The binder covered a largely helical surface of the ribonuclease VapC from the Terrabacteria group, where hydrophobic patches lay among arginines and beside a short loop. The binder was a nanobody, numbered here sequentially along its chain, as is the target. All structures and changes in binding came from computation, not from experiment.

Target sequence: MALTVLDAGVLIAVLNGRDVHHIAARRALSSEVGAGQELVLPASVYAEILVEPHQRGATAVRQVDAFVAALPARVEAIDTMTAQTAARIRARHRTLRLPDAFVIATAHVLDADHVLTTDRRWPRALGVAVRVVVVG

Starting nanobody: QVQLVESGGGLVQPGGSLRLSCAASRSIALAIGVGWYRQAPGKERESVASHSVLGSPEYADSVKGRFTISRDNAKNTVYLQMNSLKPEDTAVYYCTTENLSDEEPSWGQGTQVTVSS

A model of the two together, with the target as the first chain:
């Protein structure tokens, strides 16, 4: 099974038509789905995309959950092994924020094909086999 | 492509209300945006209301406070509640959805709203 892990910025850009990355993120996500990739949301990413909806109320939360449920997607728990991997990555790449390290660690542990992000500040060489695709 | 069919238009007096409905042929759960546009005779189509999955709805200044966009995923329907209608609201109203896989938004055929004494 071919896996693509998503950074929160990608989903936020897709779900907000005013986001500067909206068009690029929509096209990138559509391309992964069209290529038969299963989408993976680390639990931290799922939390990030639900913050704003929780500020608006239950209907907004249900809208986001309905969208995620309609994708070929799953939410992936962050266990001890993933957390240890994230810590190692963050320690070796000091410009990488810990939430970003969780995304990369999830992709590494799952042996995913791709990670999609909107963040251009991610290091180019992460010392892992996962291909990082910067949207935008 | 999703097929969209608008209904609920008609003739109404100034100050009146109408609720437009837009039935979709497929689930709108993957619609990343919904919207309403209108076109009066001899004028260009203009955005009236839009709503992404994230964030608050957006409205044209001319309808703000009078119109409300909503959607019901269970019924595959997008709504436009129009209150305090004015003659200048007279137009054909079009429903749109922005879908993940489509290059262009899907559009309905439109429903006529006429506000006249």
């Amino acid at each position: 099974m071919a896996l693509t892990v998503l950074d929160a910025g990608v989903l936020i850009a897709v779900l907000n038509g005013r986001d500067v990355h909206h068009i690029a993120a929509r096209r990138a996500l559509s391309s992964e789905v069209g290529a038969g990739q299963e989408l993976v949301l680390p639990a931290s990413v799922y939390a990030e995309i639900l913050v704003e909806p929780h500020q608006r109320g239950a209907t907004a939360v249900r809208q986001v959950d309905a969208f995620v449920a309609a994708l070929p997607a799953r939410v992936e728990a962050i266990d001890t092994m993933t957390a240890q991997t994230a810590a190692r990555i963050r320690a070796r790449h000091r410009t990488l924020r810990l939430p970003d390290a969780f995304v990369i660690a999830t992709a590494h542990v799952l042996d995913a094909d791709h990670v999609l992000t909107t963040d251009r500040r991610w290091p180019r060489a992460l010392g892992v086999a996962v291909r990082v695709v910067v949207v935008g | 492509q999703v097929q969209l069919v608008e209904s609920g238009g008609g003739l109404v007096q100034p100050g009146g209300s109408l609720r437009l409905s837009c039935a979709a042929s497929r689930s709108i759960a993957l619609a990343i945006g919904v919207g309403w546009y209108r076109q009066a005779p001899g004028k260009e189509r203009e955005s009236v209301a839009s709503h992404s999955v994230l964030g608050s709805p957006e409205y044209a200044d001319s309808v703000k406070g009078r119109f409300t966009i909503s959607r019901d995923n269970a019924k595959n329907t997008v709504y436009l509640q129009m209150n305090s209608l004015k003659p200048e609201d007279t137009a054909v109203y079009y429903c749109t959805t922005e879908n993940l896989s489509d290059e262009e938004p899907s559009w309905g055929q439109g429903t006529q709203v006429t506000v006249s004494s």

At the start, CDR1 lay against the target's Phe67 and nearby hydrophobic residues, CDR2 followed the stretch from Leu15 to Arg18, and CDR3 met the helix bearing His22 and Arg26. Each replacement was made in the best design so far and compared with it.

The first step, E98D, shortened a CDR3 glutamate that formed a salt bridge with the target's Arg26 and both packed against and hydrogen-bonded to His22. The replacement was predicted to be neutral and was not kept. Aspartate retained the salt bridge but lost His22, suggesting that the charge mattered more than the reach.

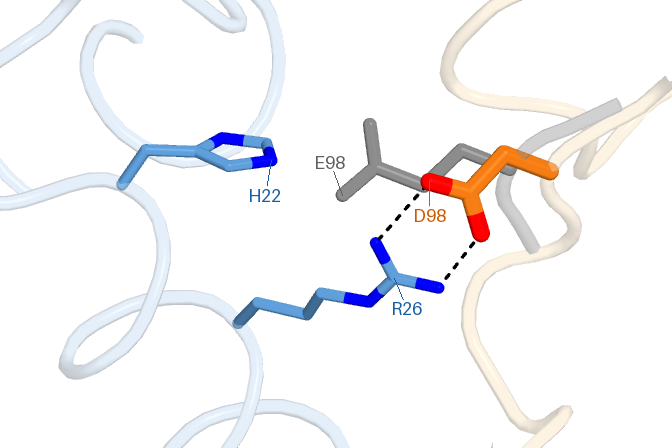
E98D beside the target's His22 and Arg26, with the old side chain in gray, the new one in orange and target residues in blue. The close-ups each come from a single predicted structure, whose polar contacts are dashed; some don't hold up in repeat predictions, and the text doesn't count them.

In CDR1, A29L enlarged an alanine that only grazed the target's Ala66 and Phe67. The variant ranked better and became the best design so far. The leucine also reached Ala70, although all its contacts remained light. A little more hydrophobic cover on this nonpolar patch may have been responsible.

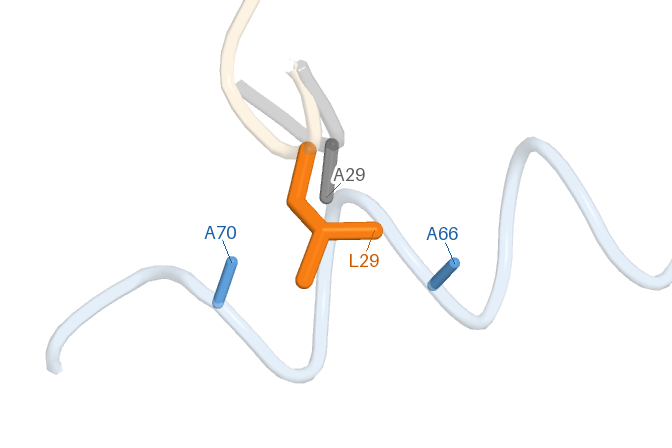
A29L with the target's Ala66 and Ala70.

Next came L100H, at a CDR3 leucine resting on the target's Arg26 and Leu29. Predicted binding was far weaker. The variant could not be placed reliably on the target, so its contacts offered no explanation, though a polar ring may have been a poor match for this hydrophobic site.

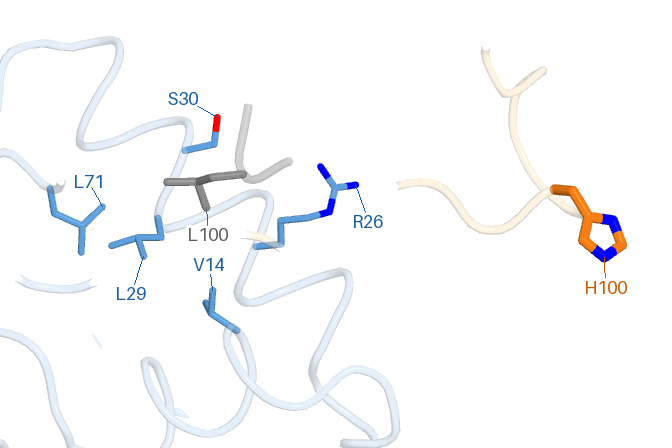
L100H, overlaid on the earlier design's pose, with the target's Val14, Arg26, Leu29, Ser30 and Leu71.

The binder's Ser56, in CDR2, made only glancing contact with the target's Glu52 and Arg56. With S56E the ranking was essentially unchanged, and serine stayed. The glutamate packed against Arg56 without forming a salt bridge, so a nearby opposite charge was evidently not enough.

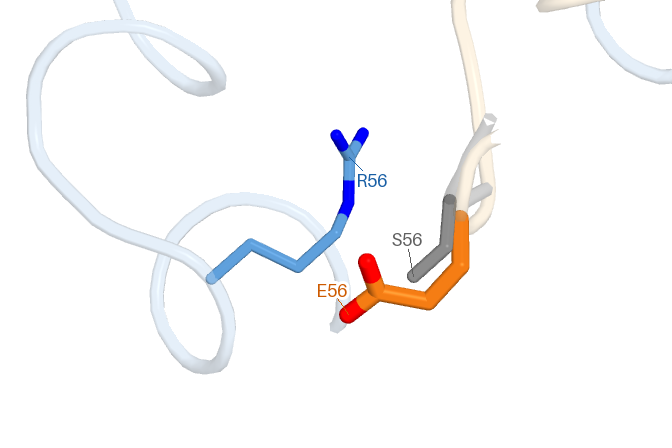
S56E with the target's Arg56.

S101K put a long, positive side chain in place of a CDR3 serine that brushed the target's Ser30. It was predicted to be neutral and was set aside. The lysine merely skimmed Ser30 and Val33, apparently finding little use for its charge.

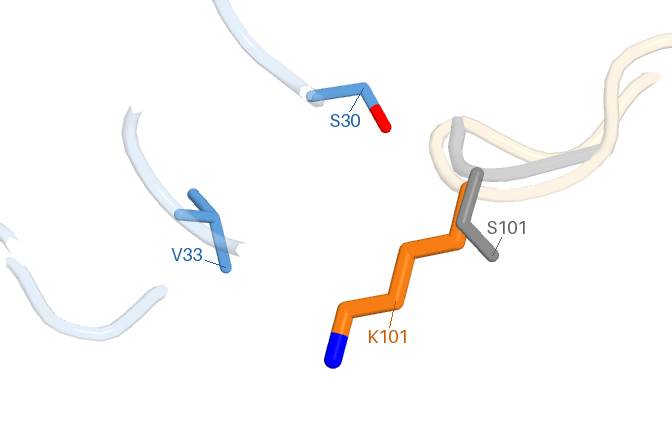
S101K with the target's Ser30 and Val33.

The following step, N99D, charged a CDR3 asparagine that was in faint contact with the target's Arg26. The modelled interaction got weaker. Aspartate came no closer to pairing with the arginine, and the binder's Glu98 stopped packing on His22. Another negative charge may have disturbed an already acidic loop.

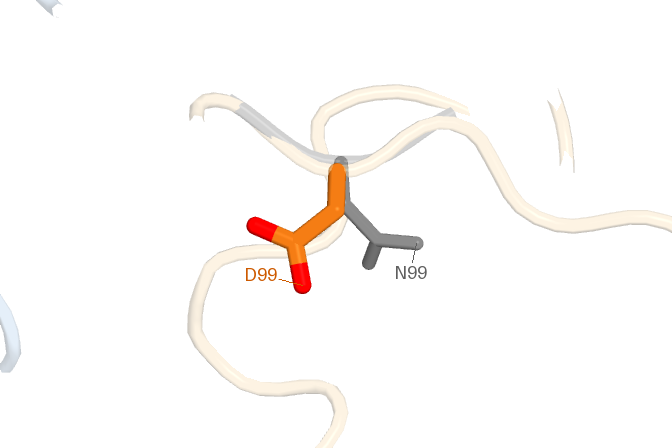
N99D, with no target residue near enough to be drawn.

L100V shortened the binder's leucine that lay on the target's Arg26 and Leu29. This design ranked far worse. Valine touched Arg26 and Phe67 but no longer Leu29. Elsewhere, the binder's Leu30 lost the target's Phe67 and Leu71, and its Gly55 lost a hydrogen bond to Arg56, while its Leu29 settled against Gln63 and Ala66. Such scattered changes suggested that, in this design, the shorter side chain let the whole nanobody shift.

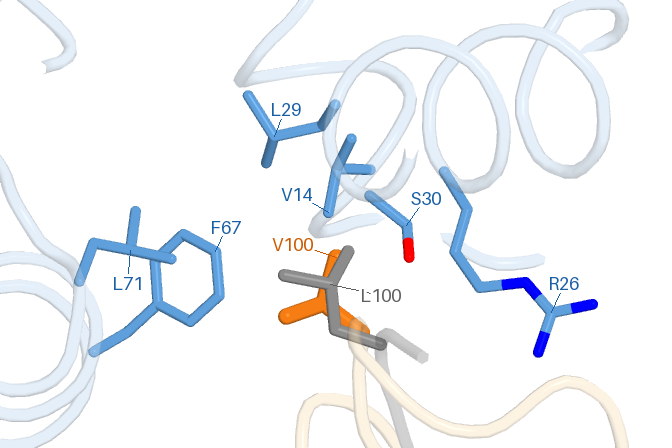
L100V with the target's Val14, Arg26, Leu29, Ser30, Phe67 and Leu71.

With S101L, the binder's serine at the edge of the target's Ser30 became a leucine. Predicted binding was stronger, and the replacement was carried forward alongside A29L. Leucine packed on the target's Val33, which lysine had only skimmed, and this hydrophobic contact probably explained the gain. The backbone of the binder's Asn99 also bonded to Arg26, although Glu98 lost its packing on His22 and Glu103 lost a salt bridge with the target's Arg27.

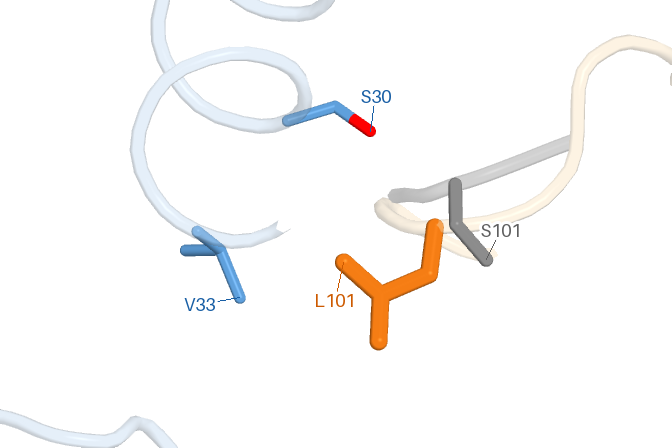
S101L with the target's Ser30 and Val33.

G55N added a side chain to a CDR2 glycine whose backbone hydrogen-bonded to the target's Glu52 and Arg56. It was predicted to be deleterious. The asparagine packed against and bonded to the target's Asn16, and Arg56 gained a bond to the backbone of the binder's Leu54, but the bond to Glu52 disappeared. The loop may have needed glycine's small size or flexibility to make it.

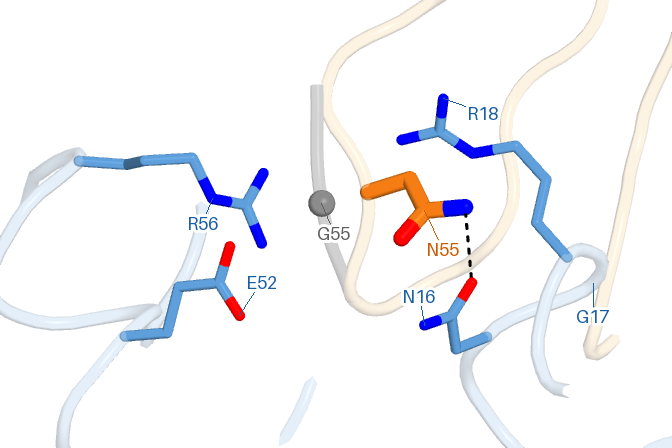
G55N with the target's Asn16, Gly17, Arg18, Glu52 and Arg56.

The CDR1 replacement V34T concerned a valine with no lasting contact with the target. It left the ranking about the same and was not retained. Threonine, similar in shape, likewise stayed clear of the interface.

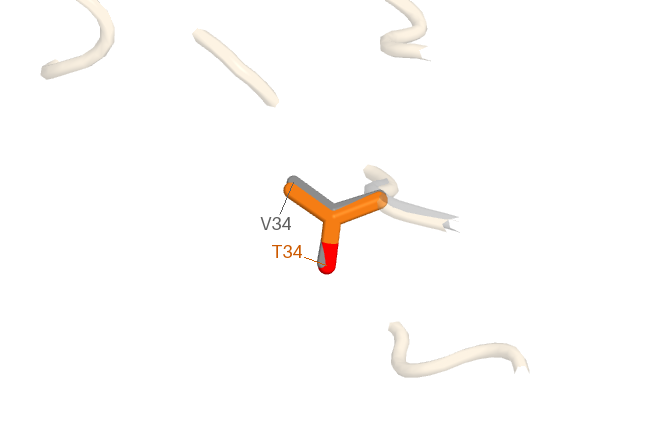
V34T, with no target residue within drawing range.

The binder's Ser52, in CDR2, packed on the target's Asn16 and hydrogen-bonded to the backbone of Gly17. Lengthening it by S52Q made the modelled interaction weaker. Glutamine kept the bond but packed on Gly17 instead of Asn16. The binder's Ile32 lost Val14, and its Leu100 gained Phe67 but lost a backbone bond to Ser30, as though the extra bulk had nudged the other loops.

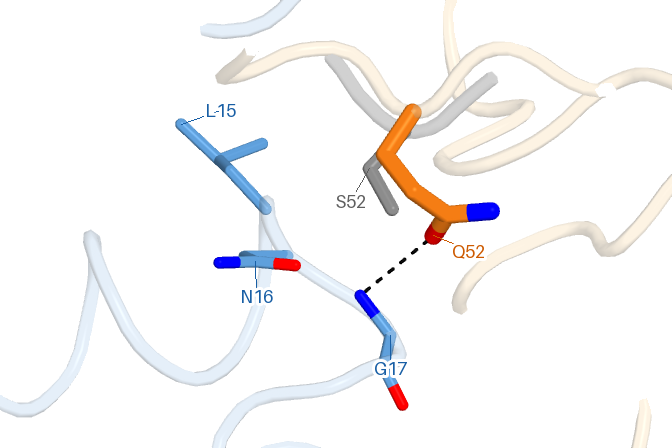
S52Q with the target's Leu15, Asn16 and Gly17.

L100V was then tried again, now beside Leu101. Here the binder's Leu100 packed on the target's Arg26 and Leu29, with backbone hydrogen bonds to Arg26 and Ser30. This time the replacement was predicted to be neutral, and leucine was retained. Valine packed only on Phe67, but Leu101 now packed against and bonded to Ser30, and Glu98 regained its packing on His22. Since S101L alone distinguished the two backgrounds, the neighboring leucine seemed to compensate for the shorter side chain.

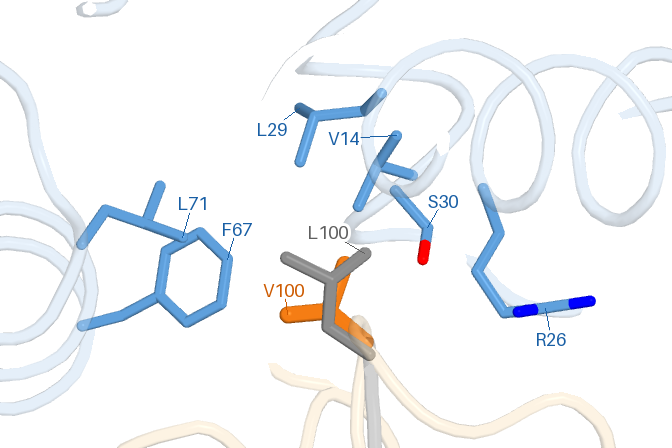
L100V in the design carrying Leu101, with the target's Val14, Arg26, Leu29, Ser30, Phe67 and Leu71.

L54F enlarged a CDR2 leucine that nestled among the target's Ile12, Leu15 and Pro53 and shared a backbone hydrogen bond with Leu15. The variant ranked worse. Phenylalanine kept those contacts and added Asn16, Ile49, Glu52 and Val64, so lost contacts could not account for the result. The rigid ring may have crowded a pocket that leucine already filled.

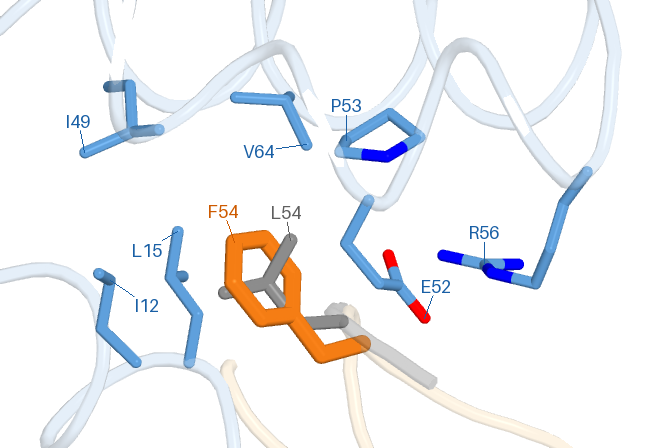
L54F with the target's Ile12, Leu15, Ile49, Glu52, Pro53, Arg56 and Val64.

Another step, S52L, replaced the binder's serine that lay on the target's Asn16 and bonded to Gly17. Predicted binding was far weaker. Leucine touched both residues but could not supply the hydrogen bond. Ile32 and Leu100 of the binder again lost Val14 and Ser30, respectively, and Glu98 lost its bond to His22. Taken with glutamine, this suggested that bulk was costly here, and bulk without a polar group more so.

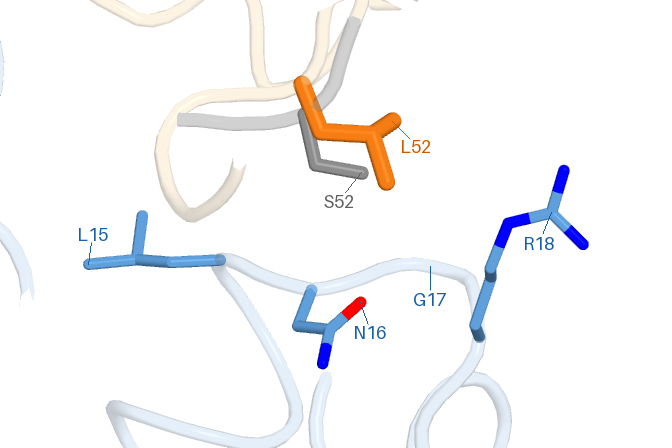
S52L with the target's Leu15, Asn16, Gly17 and Arg18.

A31V altered a CDR1 alanine that had no persistent contact with the target. The modelled interaction got stronger, and the variant became the best design so far. Valine made no steady contact either, although the binder's Leu100 gained packing on the target's Phe67 and Asn99 lost its backbone bond to Arg26. The benefit was presumably indirect, perhaps arising from the shape of the loop between the binder's Leu30 and Ile32.

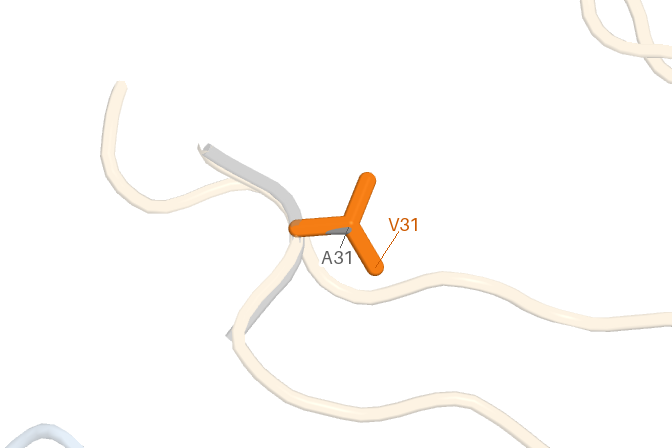
A31V, with no target residue close enough to be shown.

G55E placed an acidic side chain on the binder's glycine that bonded through its backbone to the target's Glu52 and Arg56. The design ranked worse. Like asparagine, glutamate engaged Asn16 and kept the bond to Arg56 but lost that to Glu52, and new packing of the binder's Ile32 on Leu15 did not make up for it. The shared pattern pointed to the loss of glycine more than to charge.

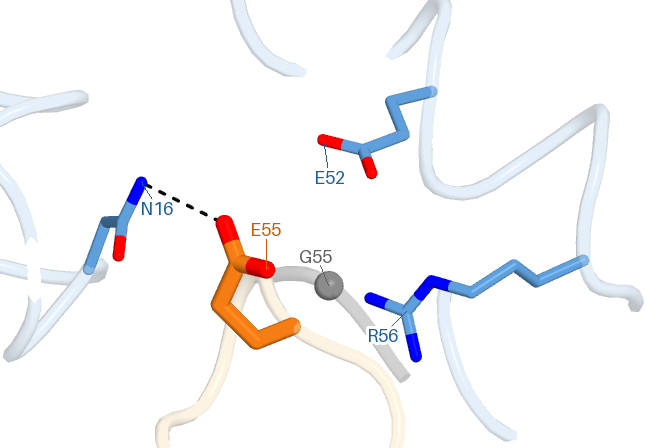
G55E with the target's Asn16, Glu52 and Arg56.

By this point the binder's Leu100 packed on the target's Arg26, Leu29 and Phe67 and made a backbone bond to Arg26. Replacing it through L100Q was predicted to be strongly deleterious. Glutamine kept only the backbone bond, and in CDR1 Leu29 lost the target's Ala70 while Leu30 lost both Ala70 and Phe67, despite some new contacts elsewhere. As with histidine, a polar side chain seemed unable to anchor this part of the interface.

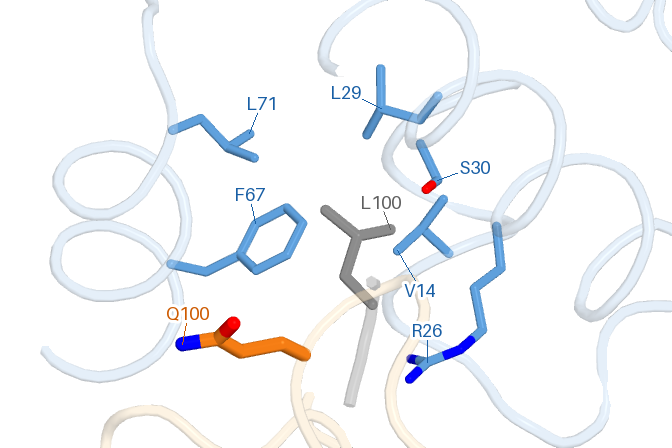
L100Q with the target's Val14, Arg26, Leu29, Ser30, Phe67 and Leu71.

N99A trimmed the binder's asparagine at the fringe of the target's Arg26. Predicted binding hardly changed, and the replacement was not adopted. Alanine touched Arg26 just as lightly, implying that the amide was dispensable and that the earlier cost of aspartate came from its charge.

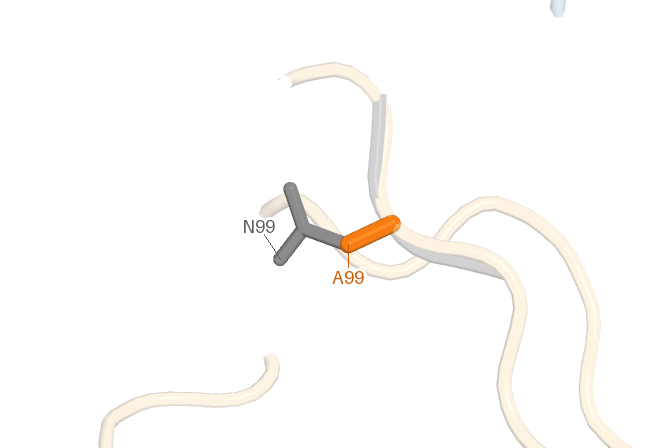
N99A, with no target residue near enough to appear.

The best design overall carried A29L/A31V/S101L. It ranked far better than the starting nanobody, and its interface was predicted with confidence.

Final sequence: QVQLVESGGGLVQPGGSLRLSCAASRSILLVIGVGWYRQAPGKERESVASHSVLGSPEYADSVKGRFTISRDNAKNTVYLQMNSLKPEDTAVYYCTTENLLDEEPSWGQGTQVTVSS

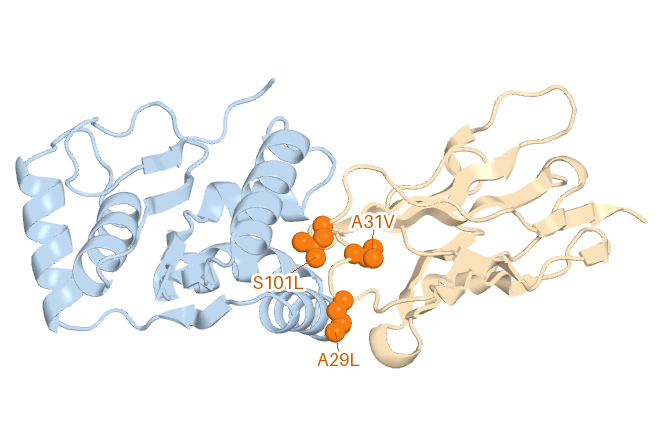
The final complex, with the target in pale blue, the binder in pale orange and the side chains that differ from the start as orange spheres.

Against this target, the predictions favored hydrophobic, aliphatic side chains in CDR1 and CDR3. The binder's Leu100 lay against the target's Arg26, Leu29 and Phe67, and its Leu30 and Ile32, which were never varied, also converged on Phe67. Leucines at binder positions 29 and 101 extended this cover to the target's Ala70 and Val33, and valine at 31 helped without steady contact. An acidic residue at 98 paired with Arg26, with glutamate and aspartate serving about equally.

In CDR2, the predictions favored a close fit to the target's backbone around Leu15 and Gly17: a small hydrogen-bonding serine at binder position 52, leucine rather than phenylalanine at 54, and glycine at 55. They disfavored added bulk at these positions, a negative charge at 99 and polar residues at 100, where even valine was tolerated only with Leu101 beside it.